Designing a minibinder against a Deinococcus DUF402 protein

The target, a DUF402 domain-containing protein from Deinococcus, possibly one domain of it: MKKKCFDHRNWHRTTSDEQHIYNLLDGILVDYLAGEVTKPLVVSSCGVQMTVLDSFHRWIHWAPTGAHHALTVQLDAQDRPIQFYIDINHSNAVSEDGLPYGMDLYLDVVALTEGWQVKTAEIIDGDELEEAISQGRVSPELAEFAWMQARNVHALLLNQAFEDLLVVQKHLKDHPRRVFWEATPTA

The starting binder, 69 residues long: RREEEEEEEEETFSELEIFFQSFLESLANLVRVFFEEGGGISEEEVEEAVRKFFRYQMQELEVFLSQAQ

Predicted structure:
Amino acid sequence: MKKKCFDHRNWHRTTSDEQHIYNLLDGILVDYLAGEVTKPLVVSSCGVQMTVLDSFHRWIHWAPTGAHHALTVQLDAQDRPIQFYIDINHSNAVSEDGLPYGMDLYLDVVALTEGWQVKTAEIIDGDELEEAISQGRVSPELAEFAWMQARNVHALLLNQAFEDLLVVQKHLKDHPRRVFWEATPTA
Amino acid sequence: RREEEEEEEEETFSELEIFFQSFLESLANLVRVFFEEGGGISEEEVEEAVRKFFRYQMQELEVFLSQAQ
Repeated sequence: MKKKCFDHRNWHRTTSDEQHIYNLLDGILVDYLAGEVTKPLVVSSCGVQMTVLDSFHRWIHWAPTGAHHALTVQLDAQDRPIQFYIDINHSNAVSEDGLPYGMDLYLDVVALTEGWQVKTAEIIDGDELEEAISQGRVSPELAEFAWMQARNVHALLLNQAFEDLLVVQKHLKDHPRRVFWEATPTA
Repeated sequence: RREEEEEEEEETFSELEIFFQSFLESLANLVRVFFEEGGGISEEEVEEAVRKFFRYQMQELEVFLSQAQ
């Protein structure tokens, strides 16, 4: 297992950013807003290359308490979805500093978006989990559990039934993007 | 295949010890949020959050119970 923290403050790709943590009863939400991005992040998912971080993009992390997955919604500068990215975790936890992190079981599920609908989805990084099994870092039983969680998330995404996306949509409705350069200095 | 930062673990715990550590931490966080945000939280919302939490945890606990024998 490996620790993965949902903290992007002072990311080397950006010249500025803003991050807020929301402690909800049933999970922790991290709302990250990039300022100017000097090194965009380009990924390939489901055979499609896309830029998931560029200037004024927004990432929302949603880590449901006790769940074995955590959602990242990668948004463009207009809060439109680019990709849904789901980590498969042994556990979701909180550091002493209040930062959410996951104990990663290596598998991830990625989805191409059409608005807030899932166009297609793919389970990835199965080779990393196989390597972890061979090195004794994960038991075969826990690895089988990780695959079960990944297949469940994948099926929910394809059926337009992954309700974690509704949590993020509600958050965005309640926390609209501000006109940062005008409003922030005067408030 | 991801673009990320590296956080490394310190010592090895058994998978069962890690399960109990994460269970207790997650439960403590749920309780803390209830007391810190309690003004707007109904009894029904609390019951649903607790029910969901235990549902997730039971899925993993069954792995360890199948190993215990």

The binder met the target with two helices and an N-terminal loop. Its first helix lay against target M1, H90 and L142 at one end and L25 at the other. Its second ran from target L25 and D26, along the T65–H69 stretch, to the helix bearing F145 and Q149. All structures and binding outcomes here were computed, and none was measured in an experiment. Each replacement below is numbered on the binder.

When K52→H was modeled, the complex was destabilized. K52 had formed a salt bridge with target D26, and the variant could not be placed reliably. Histidine is shorter and mostly uncharged, so it probably could not maintain that pairing.

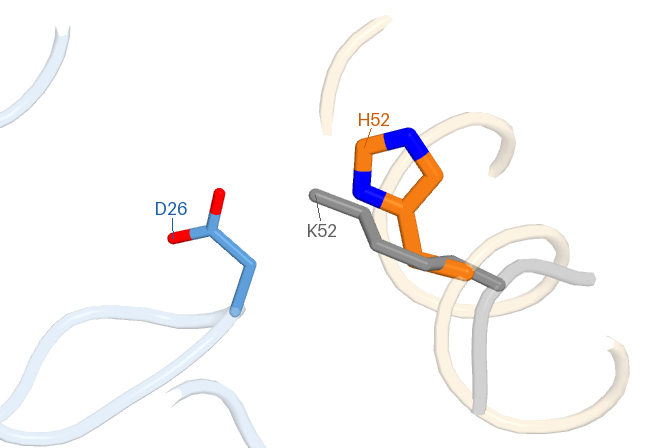
K52→H beside target D26, with the old side chain in gray, the new one in orange and target residues in blue. These views use one predicted model apiece and draw its polar contacts as dashes; the discussion ignores those that don't recur across predictions.

L30→I gave predicted affinity on a par with the starting design. Leucine had rested against target L25, while isoleucine leaned on T65, apparently trading one nonpolar contact for a comparable one. The replacement was not kept.

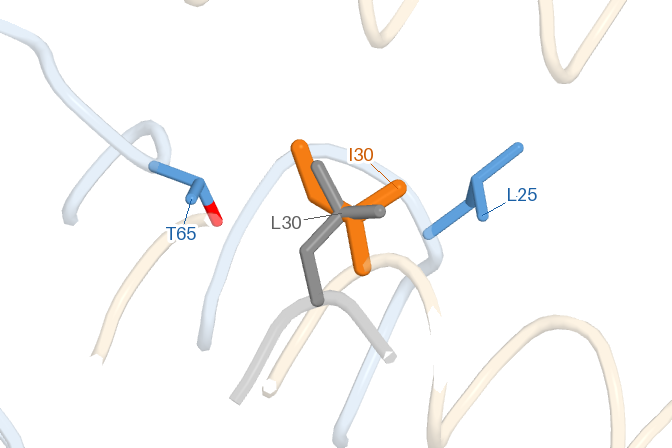
L30→I with target L25 and T65.

Built into the starting design, E3→N + Y56→R was predicted to loosen binding. E3 had only grazed target L41, but Y56 had lain against G66, A67 and H69, with a backbone hydrogen bond to H68. Losing that ring is the likelier cause, though the replacements came together and the variant's position was uncertain.

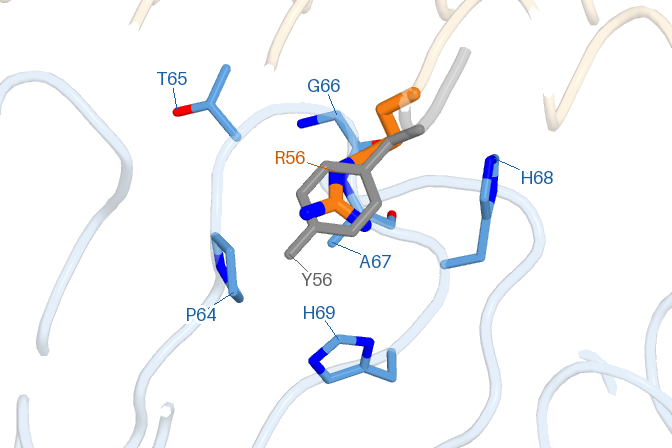
Y56→R laid onto the earlier pose, with target P64 through H69.

With L30→H + Q67→N, the binder was expected to grip more loosely, and no dependable arrangement emerged. L30 had contacted target L25, while Q67 had only brushed S139 and E141. A polar ring may suit the greasy L25 poorly, but neither replacement was tried alone.

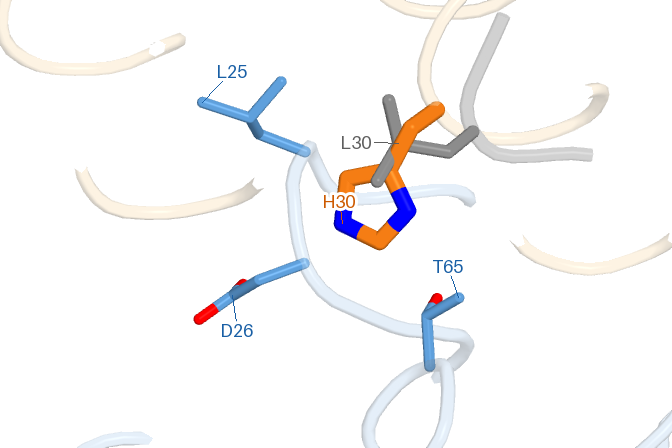
L30→H with target L25, D26 and T65.

When R2→K + Y56→R was modeled, the complex was less stable and its geometry unresolved. R2 had hardly reached target Y85, and lysine preserved its charge. Suspicion again fell on position 56, where flexible, charged arginine seems a poor substitute for a flat ring lying on the target's G66 and A67.

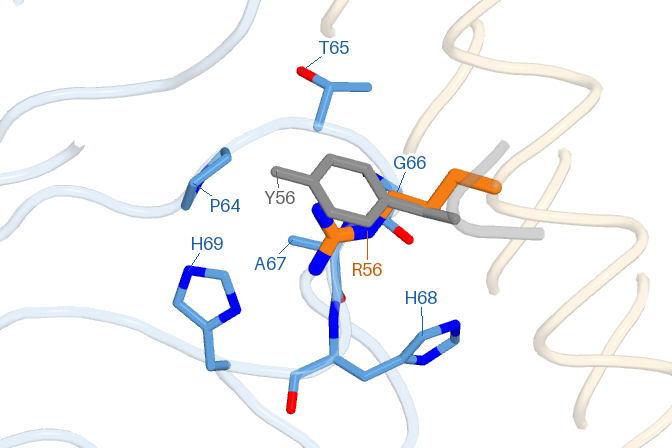
Y56→R laid onto the earlier pose, beside target P64 through H69.

I18→S brought a predicted loss of affinity. Isoleucine had nestled against target M1 and H90. The serine design had no trustworthy placement, but a small hydroxyl side chain would plausibly leave that nonpolar contact unfilled.

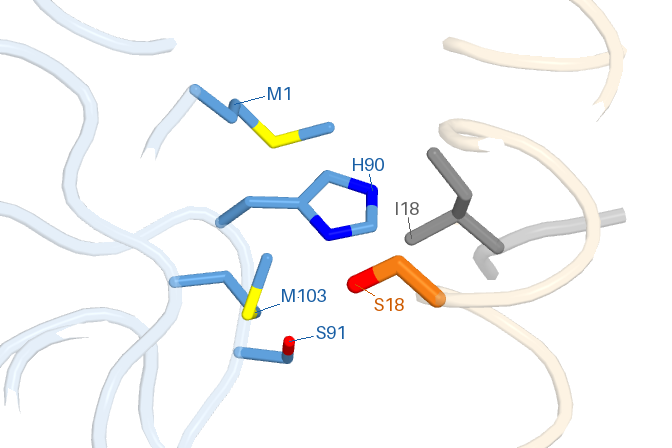
I18→S with target M1, H90, S91 and M103.

Introduced into the starting design, S26→N tightened predicted binding. Serine had been at the edge of contact with target T65, G66 and N92. Asparagine settled against T65 and hydrogen-bonded to the N92 backbone, suggesting that its longer amide bridged a gap serine left open. This design became the current lead.

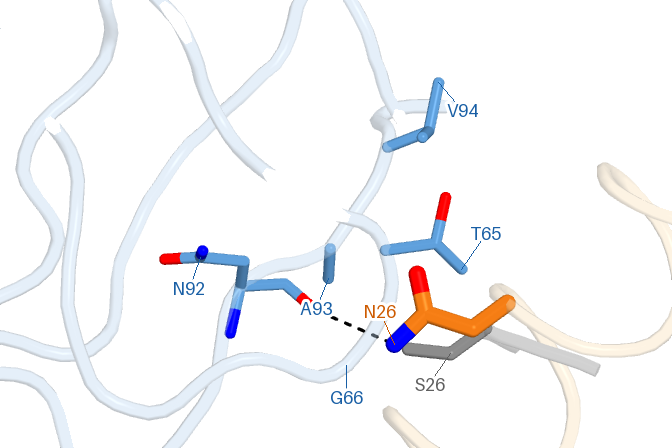
S26→N with target T65, G66, N92, A93 and V94.

Once E7→Q + E15→N was made, the expected grip was looser than the current lead's. Position 7 had no lasting contact either way. E15 had lain against target M1 and L142 and hydrogen-bonded to the H90 backbone and to both the backbone and side chain of S139. N15 kept only a bond to S139, so glutamate's reach probably mattered. Binder V63 also shifted from target E141 to M148.

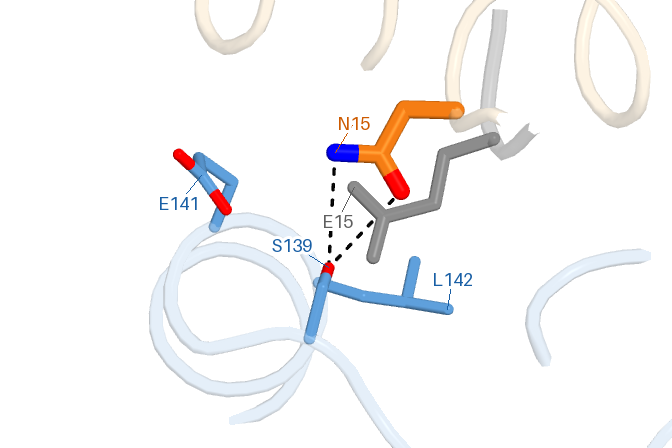
E15→N with target S139, E141 and L142, the old binder laid onto the new pose.

Modeling E8→H + Y56→H sharply destabilized the complex and left no convincing fit. E8 had merely skimmed target K3, whereas Y56 in the current lead covered G66, A67 and H68. If position 56 was responsible, a smaller, more polar ring was not enough to replace tyrosine.

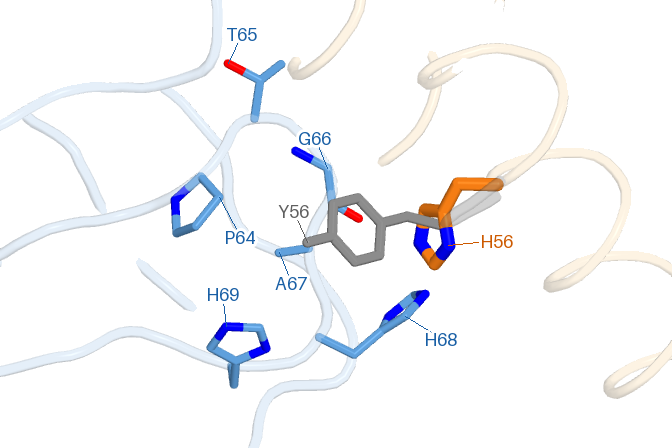
Y56→H laid onto the earlier pose, with target P64 through H69.

E9→R left predicted affinity about level. Neither side chain engaged the target steadily, which may be why reversing the charge mattered so little. Binder R32 gained a hydrogen bond to target N23 and binder Q59 met H68, without a net benefit.

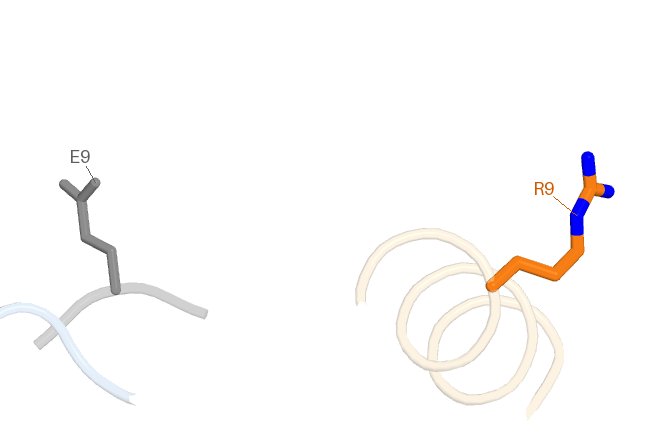
E9→R, the old binder laid onto the new pose, with no target residue near enough to draw.

Placed in the current lead, E7→A preserved predicted binding. Glutamate had made no stable contact, and alanine only brushed target K3, K4 and C5. New hydrogen bonds from the binder's R1 backbone to target D125 and from binder Q67 to S139 made no clear difference, and the current lead stood.

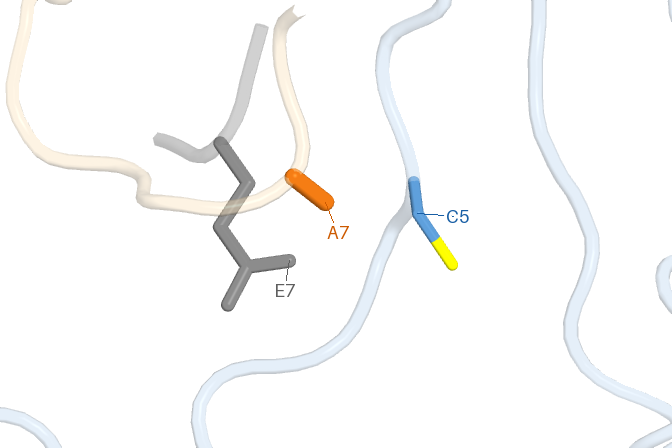
E7→A with target C5.

With Q59→H, the binder was expected to hold far more loosely than the current lead. Glutamine had hydrogen-bonded to target Q149. A rigid ring might miss that partner or crowd its neighbors, but with no reliable structure for the variant, the contacts do not explain so large a drop.

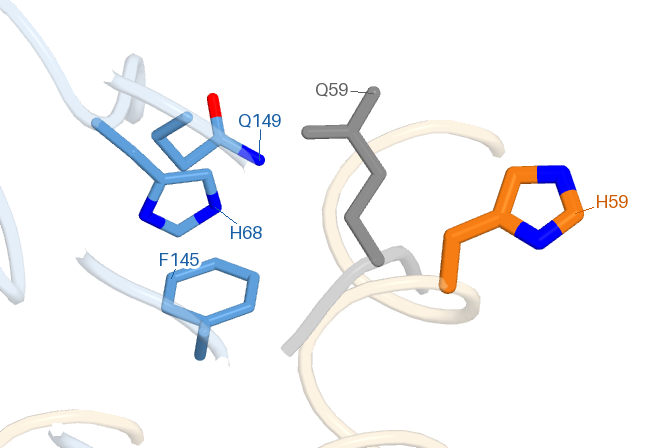
Q59→H laid onto the earlier pose, with target H68, F145 and Q149.

When L30→G + Y56→L was modeled, the complex was strongly destabilized and its arrangement left in doubt. Glycine removed the side chain that met target L25 and may have weakened the helix. Leucine offered no flat face for target G66, A67 and H68. Either could have contributed.

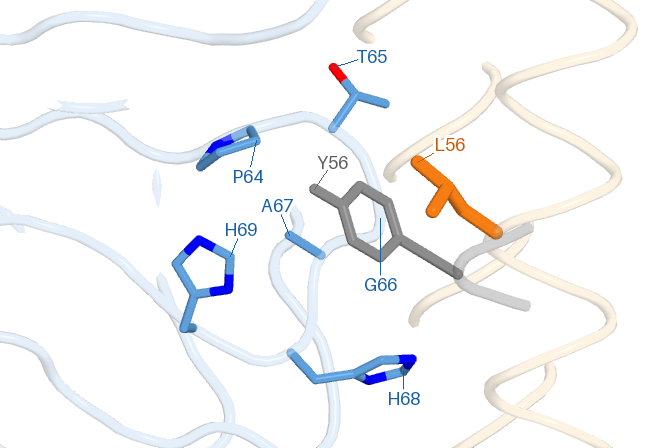
Y56→L laid onto the earlier pose, with target P64 through H69.

E10→Q gave roughly unchanged predicted affinity. Glutamate had only grazed target M1 and K2, and glutamine found no regular partner, so there seemed little to lose. Binder Q67 picked up a hydrogen bond to target S139, but the replacement was not carried forward.

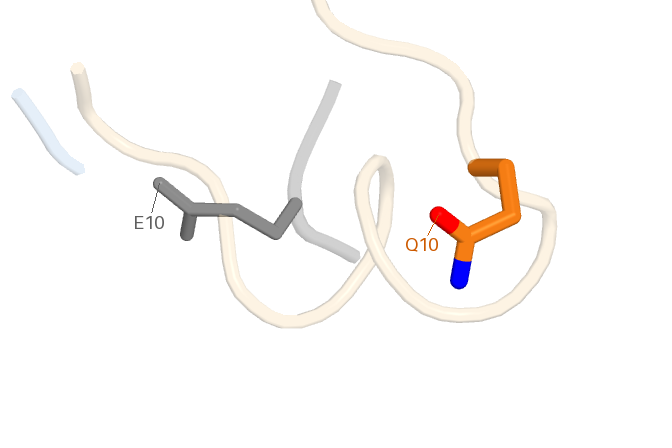
E10→Q, the old binder laid onto the new pose, with no target residue within drawing range.

Engineered into the current lead, E60→L greatly tightened predicted binding. Glutamate had sat among target H68, H90 and F145, hydrogen-bonding to H90. Leucine gave up that bond but pressed against the same rings, probably avoiding the cost of burying a charge. Elsewhere, the binder's R1 backbone bonded to target Y85, binder S22 bonded to S91, and binder Q59 moved against H68. The Q57 bond to target G66 and the Q59 bond to target Q149 disappeared, so the latter was evidently dispensable here. This became the current lead, carrying N26 and L60.

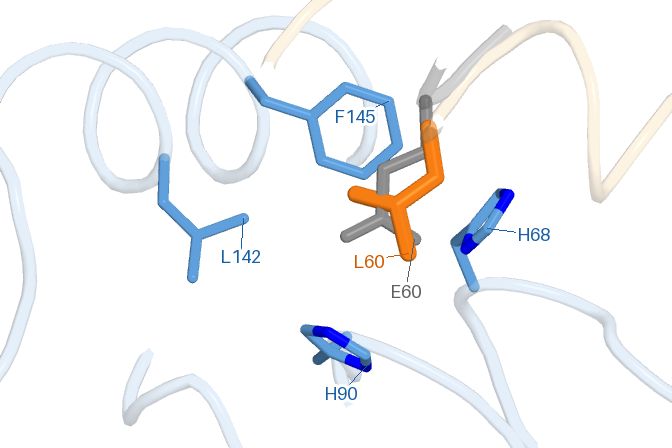
E60→L with target H68, H90, L142 and F145.

Once E9→W + L60→A was made, the expected grip was weaker. In the current lead, the E9 backbone paired with that of target K3, but W9 held no contact. A60 scarcely reached target H68 and F145 and lost H90, suggesting an underfilled pocket. Binder Q59 moved against F145, and the R1 bond to target Y85 vanished. Either replacement could account for the loss.

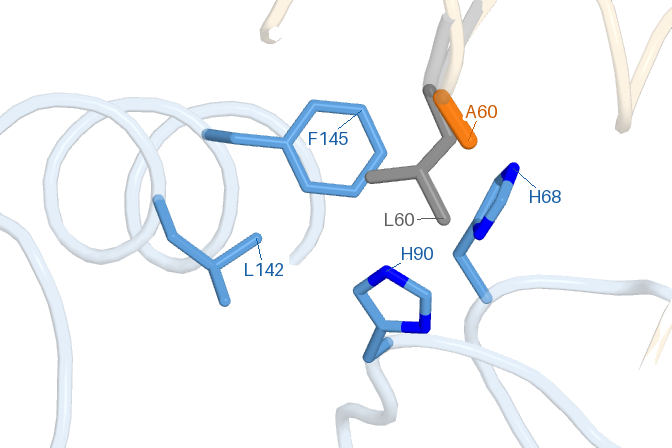
L60→A with target H68, H90, L142 and F145.

When N29→R + L30→M was modeled, the complex was stabilized. N29 had simply rested on target V94. Arginine lay along I28 and V94 and hydrogen-bonded to N23, T65 and the backbones of L24 and L25. L30 had by now drifted almost clear of target L25, while the longer methionine reached both L25 and T65. Binder V46 also met L25, and binder Q57 regained the G66 backbone, though Q59 left H68. Both replacements plausibly helped, and both were kept.

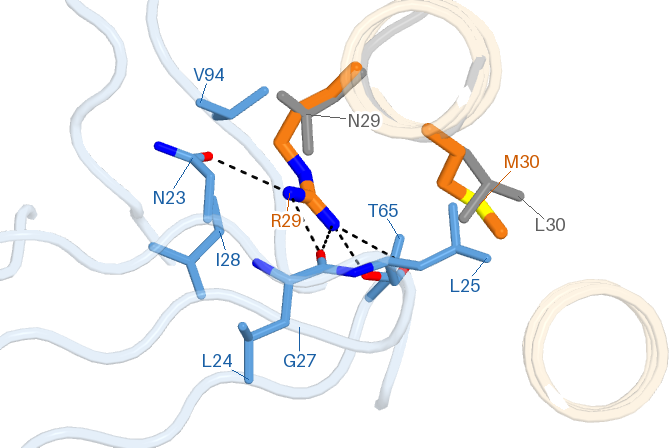
N29→R + L30→M with target N23, L24, L25, G27, I28, T65 and V94.

The best design overall carried S26→N + N29→R + L30→M + E60→L. It was predicted to bind far better than the start, with a confidently modeled interface.

Its sequence: RREEEEEEEEETFSELEIFFQSFLENLARMVRVFFEEGGGISEEEVEEAVRKFFRYQMQLLEVFLSQAQ

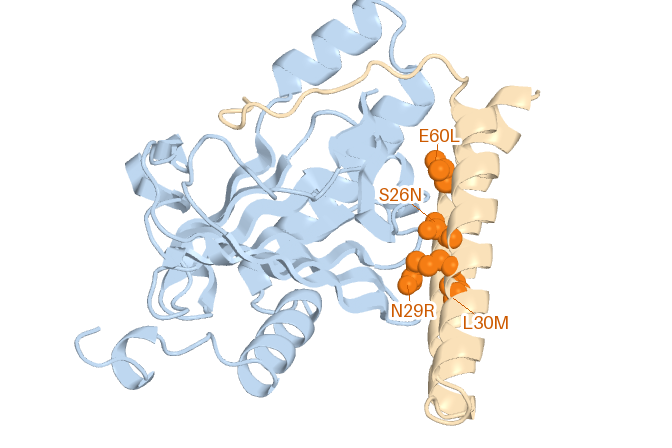
The whole final complex, with the target pale blue, the binder pale orange and side chains that differ from the start as orange spheres.

For this target, the predictions favored nonpolar bulk against its rings and greasy patches. The clearest case was leucine at binder position 60, among target H68, H90 and F145. They also favored isoleucine at 18 against target M1 and H90, and a sizeable hydrophobic residue at 30 near target L25 and T65. Tyrosine at 56 looked worth keeping on target G66–H68, since every design that replaced it fared worse, though always with a second replacement.

Around those contacts, the predictions favored polar side chains long enough to reach a partner: asparagine at 26 for the target's N92 backbone, lysine at 52 for target D26, and probably glutamate at 15 for target S139 and arginine at 29 for target N23–L25 and T65. They argued against histidine at 52 or 59, a buried acid at 60 and serine at 18, and less firmly against shrinking 15, 30 or 60. Single replacements at loop positions 7, 9 and 10 were tolerated but offered no predicted gain.